# A nanobody at the strands and helix of a DUF4830 protein

The target was a DUF4830 domain-containing protein from Bacillales.

Target sequence: MRSKGIYFISLILLLVACSAQENEQHNKYLSEYGWHAKKLLAKETFVLKMPEELLVNYEANALFFFREYEGEEVTQFLYLLKERDTERERLKAVIYECNGEIIGGHGILPNWIPGIFRLEDKERLQEDKKI

Starting nanobody: QVQLVESGGGLVQAGGSLRLACIASGRTSLIRTMAWFRQAPGKEREFVAAINRNDGSTYYGESVKGRFTISRDNAKNTVYLQMNRLKPEDTAVYFCAASLIKYSGELTEEMVDFWGQGTQVTVSS

Backbone model:
Amino acid sequence: MRSKGIYFISLILLLVACSAQENEQHNKYLSEYGWHAKKLLAKETFVLKMPEELLVNYEANALFFFREYEGEEVTQFLYLLKERDTERERLKAVIYECNGEIIGGHGILPNWIPGIFRLEDKERLQEDKKI
Amino acid sequence: QVQLVESGGGLVQAGGSLRLACIASGRTSLIRTMAWFRQAPGKEREFVAAINRNDGSTYYGESVKGRFTISRDNAKNTVYLQMNRLKPEDTAVYFCAASLIKYSGELTEEMVDFWGQGTQVTVSS
């Protein structure tokens, strides 16, 4: 009974440490482009399989990393950001990992067409009065 | 913008069936997940069902599992909710929802990027 309790506590501590490292890595990644995570909303692991039409639409928004990772297992992280749009709705960011490494990401702008943007585009969004 | 327009709501007797439709229009090419939520009077909006555009996988809330079926017609940009064996507790406004991310499970409201206007479903005893 006690030995099982000790293993369970140790496993929980290991999982917390891995989550803290992921959060730190993601916070650093986002902050390089001027974004600040408020809350992790979702985490999902799946094999990346995107119809050509979807890939073309991402690429039309200058998001080119998906094609290289077709067929690979990726982990998608959805974050609520501290930053807000002009209608006071918080922005979101999506980070993708493959084999524990960040392979790319993008933002979500709730009141703008097409609704996604490159994380590098904060200054442009400010100049265009989107944020 | 994406516009989501629901139809097919109405009044139905308990034990009956109803089919809701949601037509997506506008710049829909980046939608990865479509879903249904519902809100009964005086209650919080709750997840009903979701379907992923890419692989067609579906997910259901516990209260509707086995009775409701979500499906889609990609050519028409339309998602359906077939509701069978309806109960008075299913009475609610049903909202179509869309998300720009893939998720294999119940969506929360924070994961939704676009909402429809809602359609009323009333189940009489």

The target site comprised a face of strands (including F46, Q76, K92 and I108), a helix (E53 to N61), and loops around M50 and P114. Numbering is sequential along each chain and follows no antibody scheme. Every structure was predicted, and every binding outcome was inferred from those models without measurement.

## Where the binder loops meet the site

The first mutant, K102->F in CDR3, gave a large predicted gain in binding. Lysine had touched target F46 and hydrogen-bonded through its backbone to Q76. Phenylalanine kept both interactions and also reached target M50, L54 and Y58, a largely nonpolar cluster that probably suited a ring better than a charge. This became the running best.

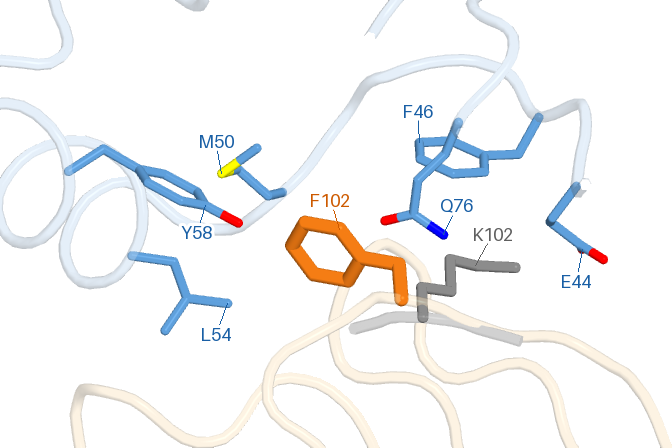
Binder K102->F (old side chain gray, new orange) among target residues (blue) including F46, M50, L54 and Y58. Dashes in these pictures mark polar contacts in a single prediction; the text follows the consensus of the predictions, so the two can differ.

In CDR1, L30->P left predicted binding about the same. Leucine had rested on target I116, whereas proline only grazed N57, P114 and I116. Binder L100 gained contact with target G115, perhaps compensating. Leucine was retained.

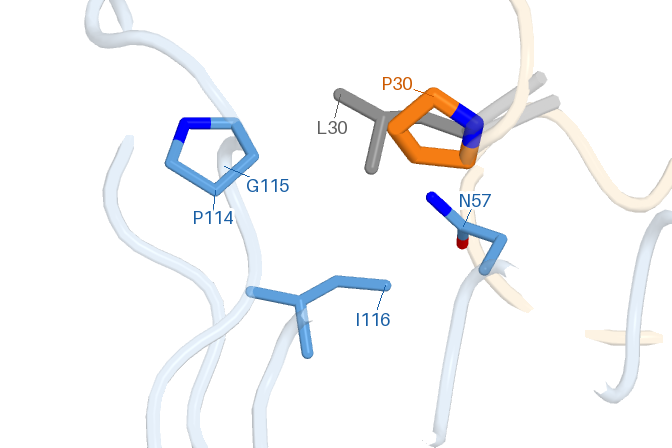
Binder L30->P beside target N57, P114, G115 and I116.

The CDR2 substitution N54->S was predicted to impair binding severely and was dropped. Asparagine had touched target F46 and hydrogen-bonded to the backbone of V47, K49 and M50; serine merely brushed K49. A short hydroxyl apparently could not replace an amide that both donates and accepts bonds along exposed backbone.

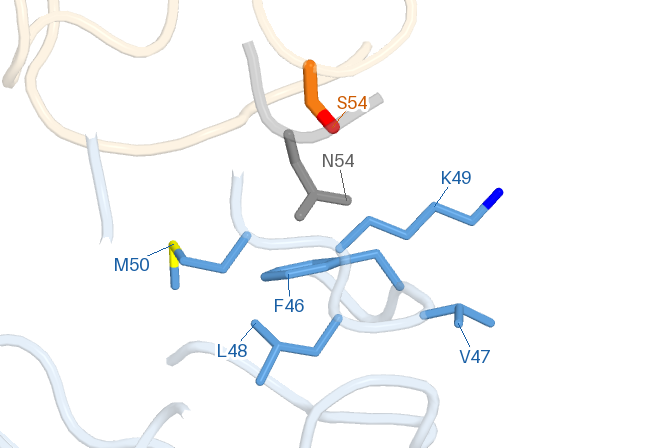
Binder N54->S along target F46 to M50.

Next door, R53->D made no appreciable difference to predicted binding and was not kept. Arginine had formed a salt bridge with target E53 and leaned on L54, while aspartate scarcely reached the target. The pose shifted, bringing binder R27 against target W112, which may have offset the lost bridge.

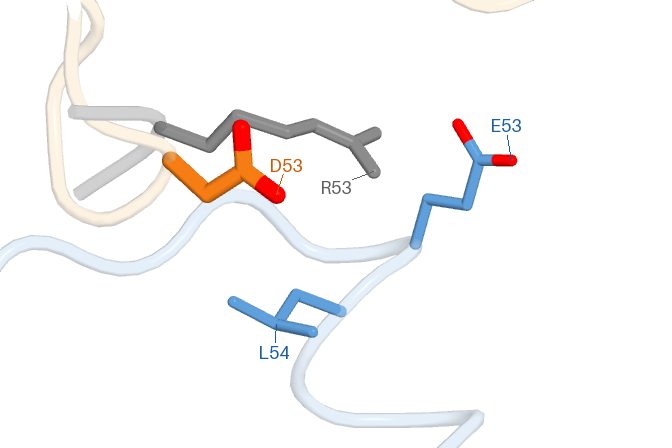
Binder R53->D opposite target E53 and L54.

## CDR1 and the target helix

With R32->V in CDR1, the nanobody was expected to be a weaker binder than the running best. Valine preserved contact with target L54 but lost arginine's packing against Y58 and its hydrogen bonds to N57 and Y58. It was probably too short to span this helical surface, and arginine stayed.

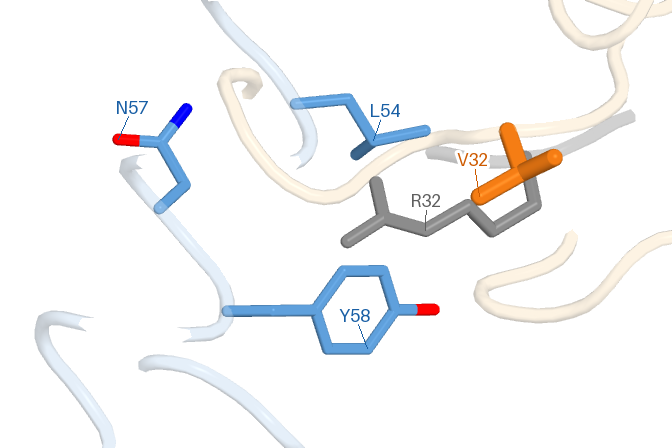
Binder R32->V facing target L54, N57 and Y58.

Combining S29->G, L30->F and R32->L in CDR1 produced a predicted gain and a new running best. Glycine bonded through its backbone to target N57, previously serine's partner. Phenylalanine extended position 30's reach from target I116 to N57, Y58, N61 and P114. Leucine gave up arginine's hydrogen bonds but, unlike valine, touched both target L54 and Y58. Broader nonpolar coverage plausibly helped, although no single substitution could be credited.

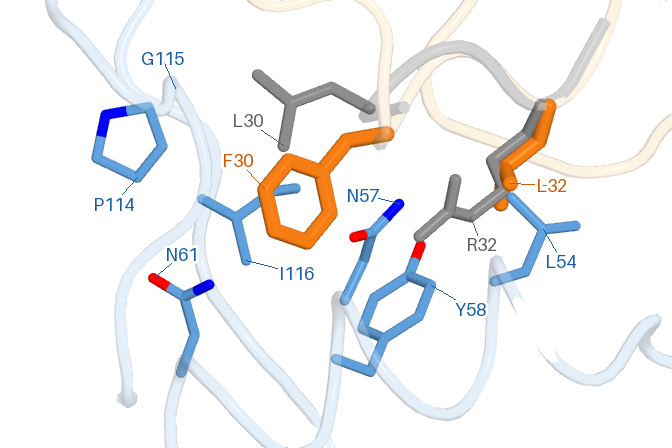
Binder L30->F and R32->L with target L54, N57, Y58, N61, P114 and I116.

## Across CDR2 and CDR3

A mutant joining R53->L and N54->D in CDR2 with S104->K in CDR3 showed a large predicted loss and was discarded. It could not be placed reliably on the target, so its contacts were unknown. The replaced residues had bonded, respectively, to target E53, the V47 and K49 backbone, and E44. Aspartate lacks asparagine's side-chain donor, one possible cause among several.

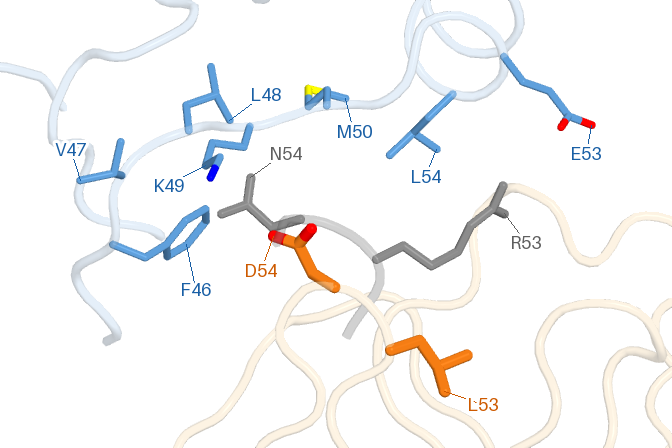
Binder R53->L and N54->D with target F46 to M50, E53 and L54.

Together, G29->S in CDR1 and L100->E and E110->Y in CDR3 were predicted to impair binding greatly. Again no dependable pose emerged, and the running best stood. Glycine had bonded to target N57, leucine had touched I108, and glutamate had paired with K39. Placing a charge by nonpolar I108 and removing that salt bridge could both have contributed.

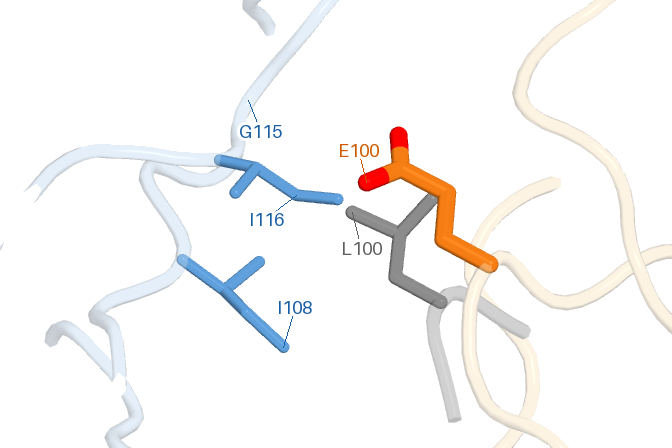
Binder L100->E near target I108, G115 and I116.

The mutant carrying R53->W and N54->R in CDR2 plus F102->P in CDR3 was expected to be a much weaker binder. Tryptophan touched target P51 and L54 but could not pair with E53. Arginine traded asparagine's bonds to the target backbone for a salt bridge to E44. Proline, which has no backbone NH, lost the bond to target Q76 along with the ring's contacts at F46 and M50. Any of these could have mattered, and none was kept.

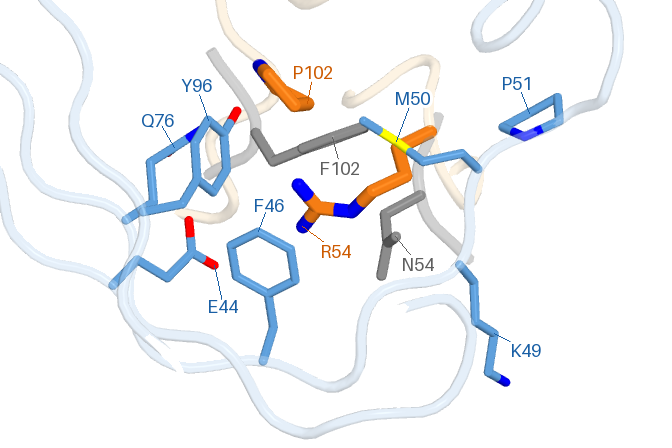
Binder N54->R and F102->P with target E44, F46, K49, M50 and Q76.

Pairing N54->S with I101->F in CDR3 brought a large predicted loss, and both were dropped. Isoleucine had sat against target Q76, L78 and V94, but the mutant's placement was too uncertain to interpret. Since serine alone had already been costly, this revealed little about the phenylalanine.

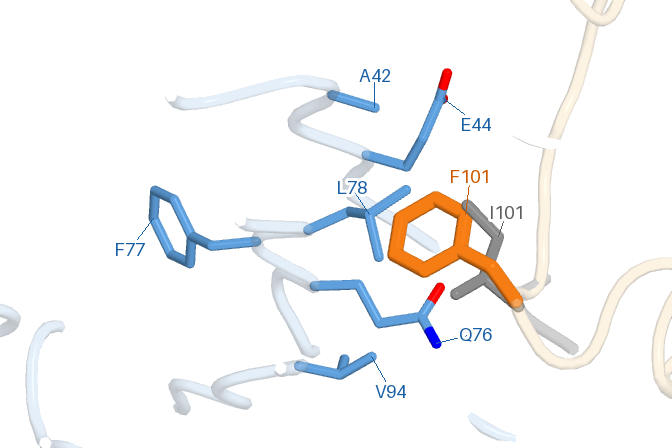
Binder I101->F near target Q76, L78 and V94.

## The strand face and its flanking loops

In CDR3, L100->F with D113->E was predicted to improve binding, and this mutant became the running best. Phenylalanine retained leucine's contact with target I108 and added G115 and I116. Glutamate preserved aspartate's salt bridge to target K92, while its longer chain lay against K92 and I108. Binder F114 also met target P110. Both substitutions extended reach while conserving chemistry, though their shares of the gain were not separated.

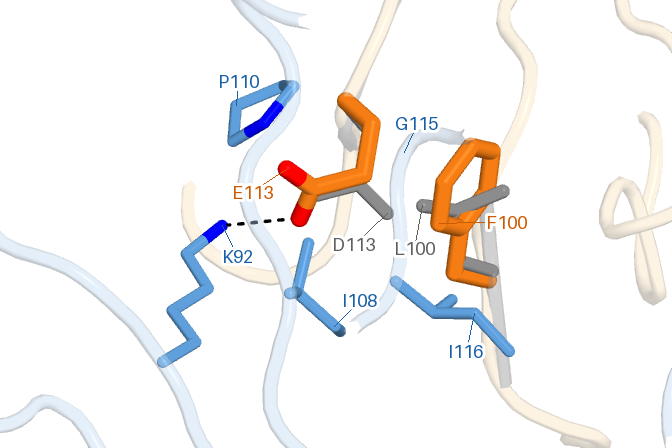
Binder L100->F and D113->E with target K92, I108, P110, G115 and I116.

A large predicted loss followed R53->G in CDR2 with F102->W in CDR3, so neither was adopted. Glycine abandoned target E53 and L54, and tryptophan held only F46, losing M50, L54 and the Q76 bond. Binder N54 also lost its bond to target V47. The bulkier ring may have fitted poorly, or glycine may have loosened CDR2.

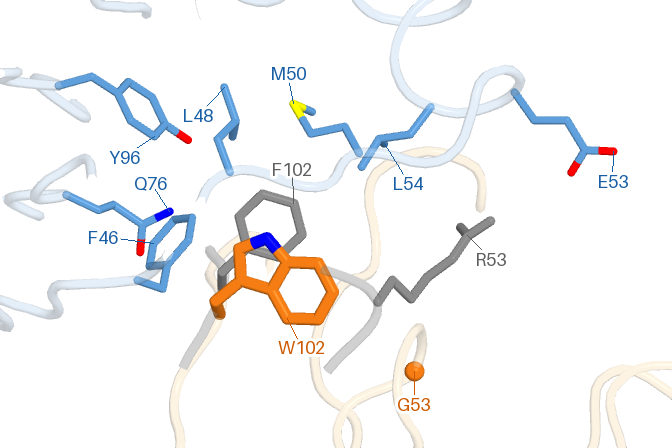
Binder R53->G and F102->W with target F46, M50, E53, L54 and Q76.

N54->E in CDR2 was expected to make a far weaker binder and was set aside. Glutamate still bonded to the backbone of target K49, but exchanged F46, L48 and the V47 bond for contacts with M50 and P51. As with serine, the result suggested that this backbone stretch favored asparagine's particular length and amide group.

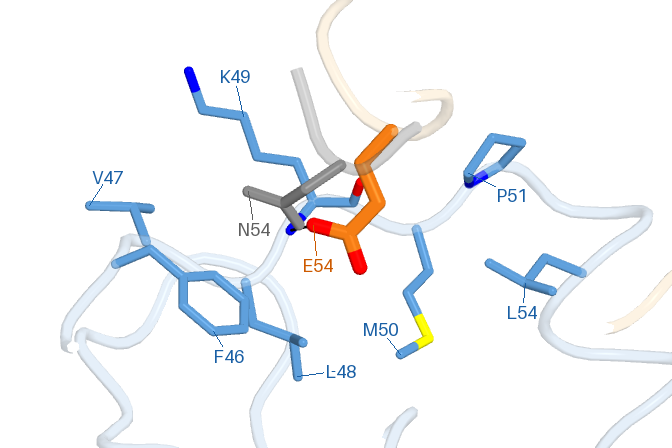
Binder N54->E along target F46 to P51.

The CDR3 substitution E110->I was predicted to impair binding. Isoleucine maintained the contact with target L41 and the backbone bond to K92, but forfeited the salt bridge to K39. That charge pair therefore seemed useful, and glutamate remained.

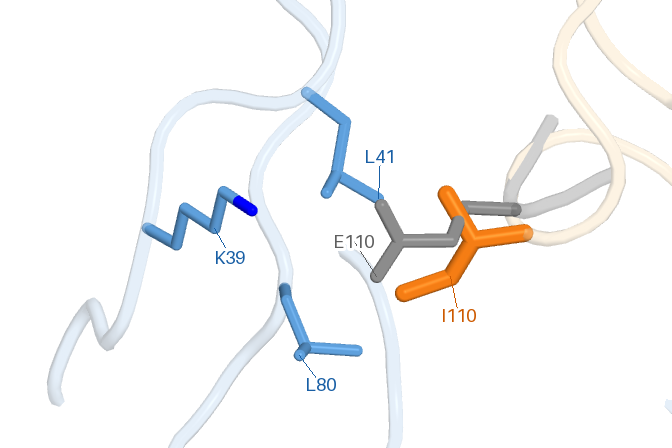
Binder E110->I beside target K39, L41 and L80.

For F102->R, also in CDR3, the predicted loss was large. Arginine still touched target F46 and formed a salt bridge with E44, but gave up M50, L54 and the Q76 bond. Binder N54 lost its hold on target F46, V47 and L48, suggesting that the ring had also supported CDR2. Phenylalanine stayed.

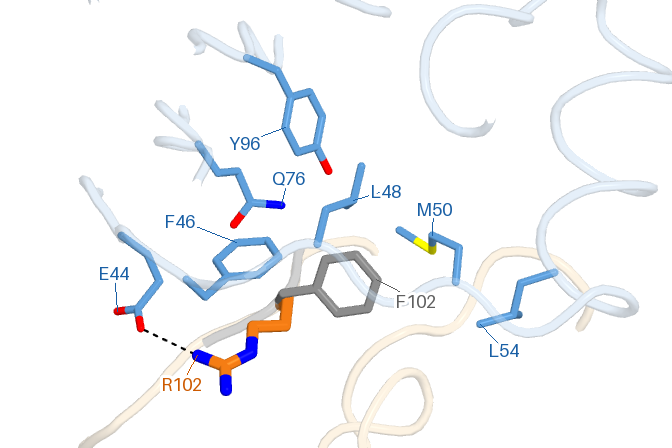
Binder F102->R among target E44, F46, M50, L54 and Q76.

G29->P in CDR1 with F100->R in CDR3 was expected to yield a much weaker binder and was not carried forward. Proline touched target N57 without glycine's backbone bond. Arginine stayed against target I108 and bonded to the backbone of L109, W112 and P114, but left G115 and I116. The new bonds apparently did not repay the losses, and neither substitution was tested alone.

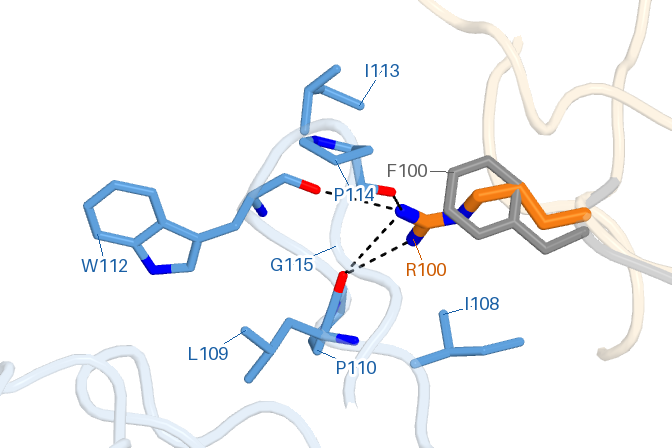
Binder F100->R with target I108, L109, W112, P114 and G115.

## The whole interface

The best design overall carried S29->G, L30->F, R32->L, L100->F, K102->F and D113->E. Its interface was modelled with confidence, and it was expected to be a far stronger binder than the starting nanobody.

Final sequence: QVQLVESGGGLVQAGGSLRLACIASGRTGFILTMAWFRQAPGKEREFVAAINRNDGSTYYGESVKGRFTISRDNAKNTVYLQMNRLKPEDTAVYFCAASFIFYSGELTEEMVEFWGQGTQVTVSS

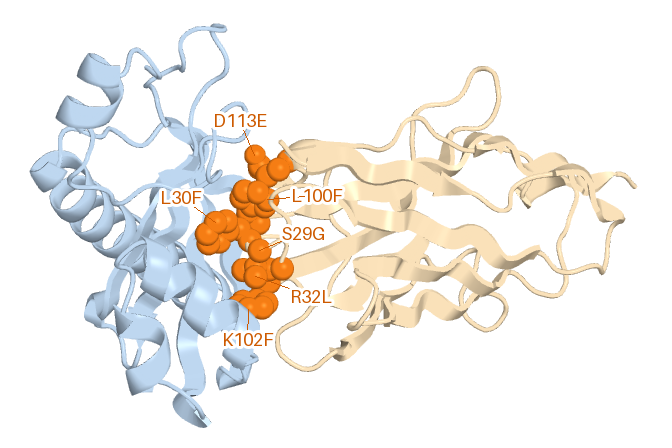
The final complex, with the target pale blue, the binder pale orange and side chains differing from the start as orange spheres.

The predictions most clearly favored two binder residues: phenylalanine at 102, against target F46, M50 and L54, and asparagine at 54, bonded to the target backbone at V47 and K49. They also preferred glutamate at binder 110, opposite target K39. As groups, they favored binder G29, F30 and L32 along the helix, and F100 with E113 near target I108 and K92. Binder position 53 tolerated a charge reversal, and 30 tolerated proline in place of leucine.

The models argued against serine or glutamate at binder 54, valine at 32, isoleucine at 110 and a positive charge at 102. Charges at 100, and proline or tryptophan at 102, fared poorly but were seen only in combinations. Overall, the predictions favored well-fitted nonpolar side chains over the target's hydrophobic patches, with the surrounding backbone hydrogen bonds kept intact.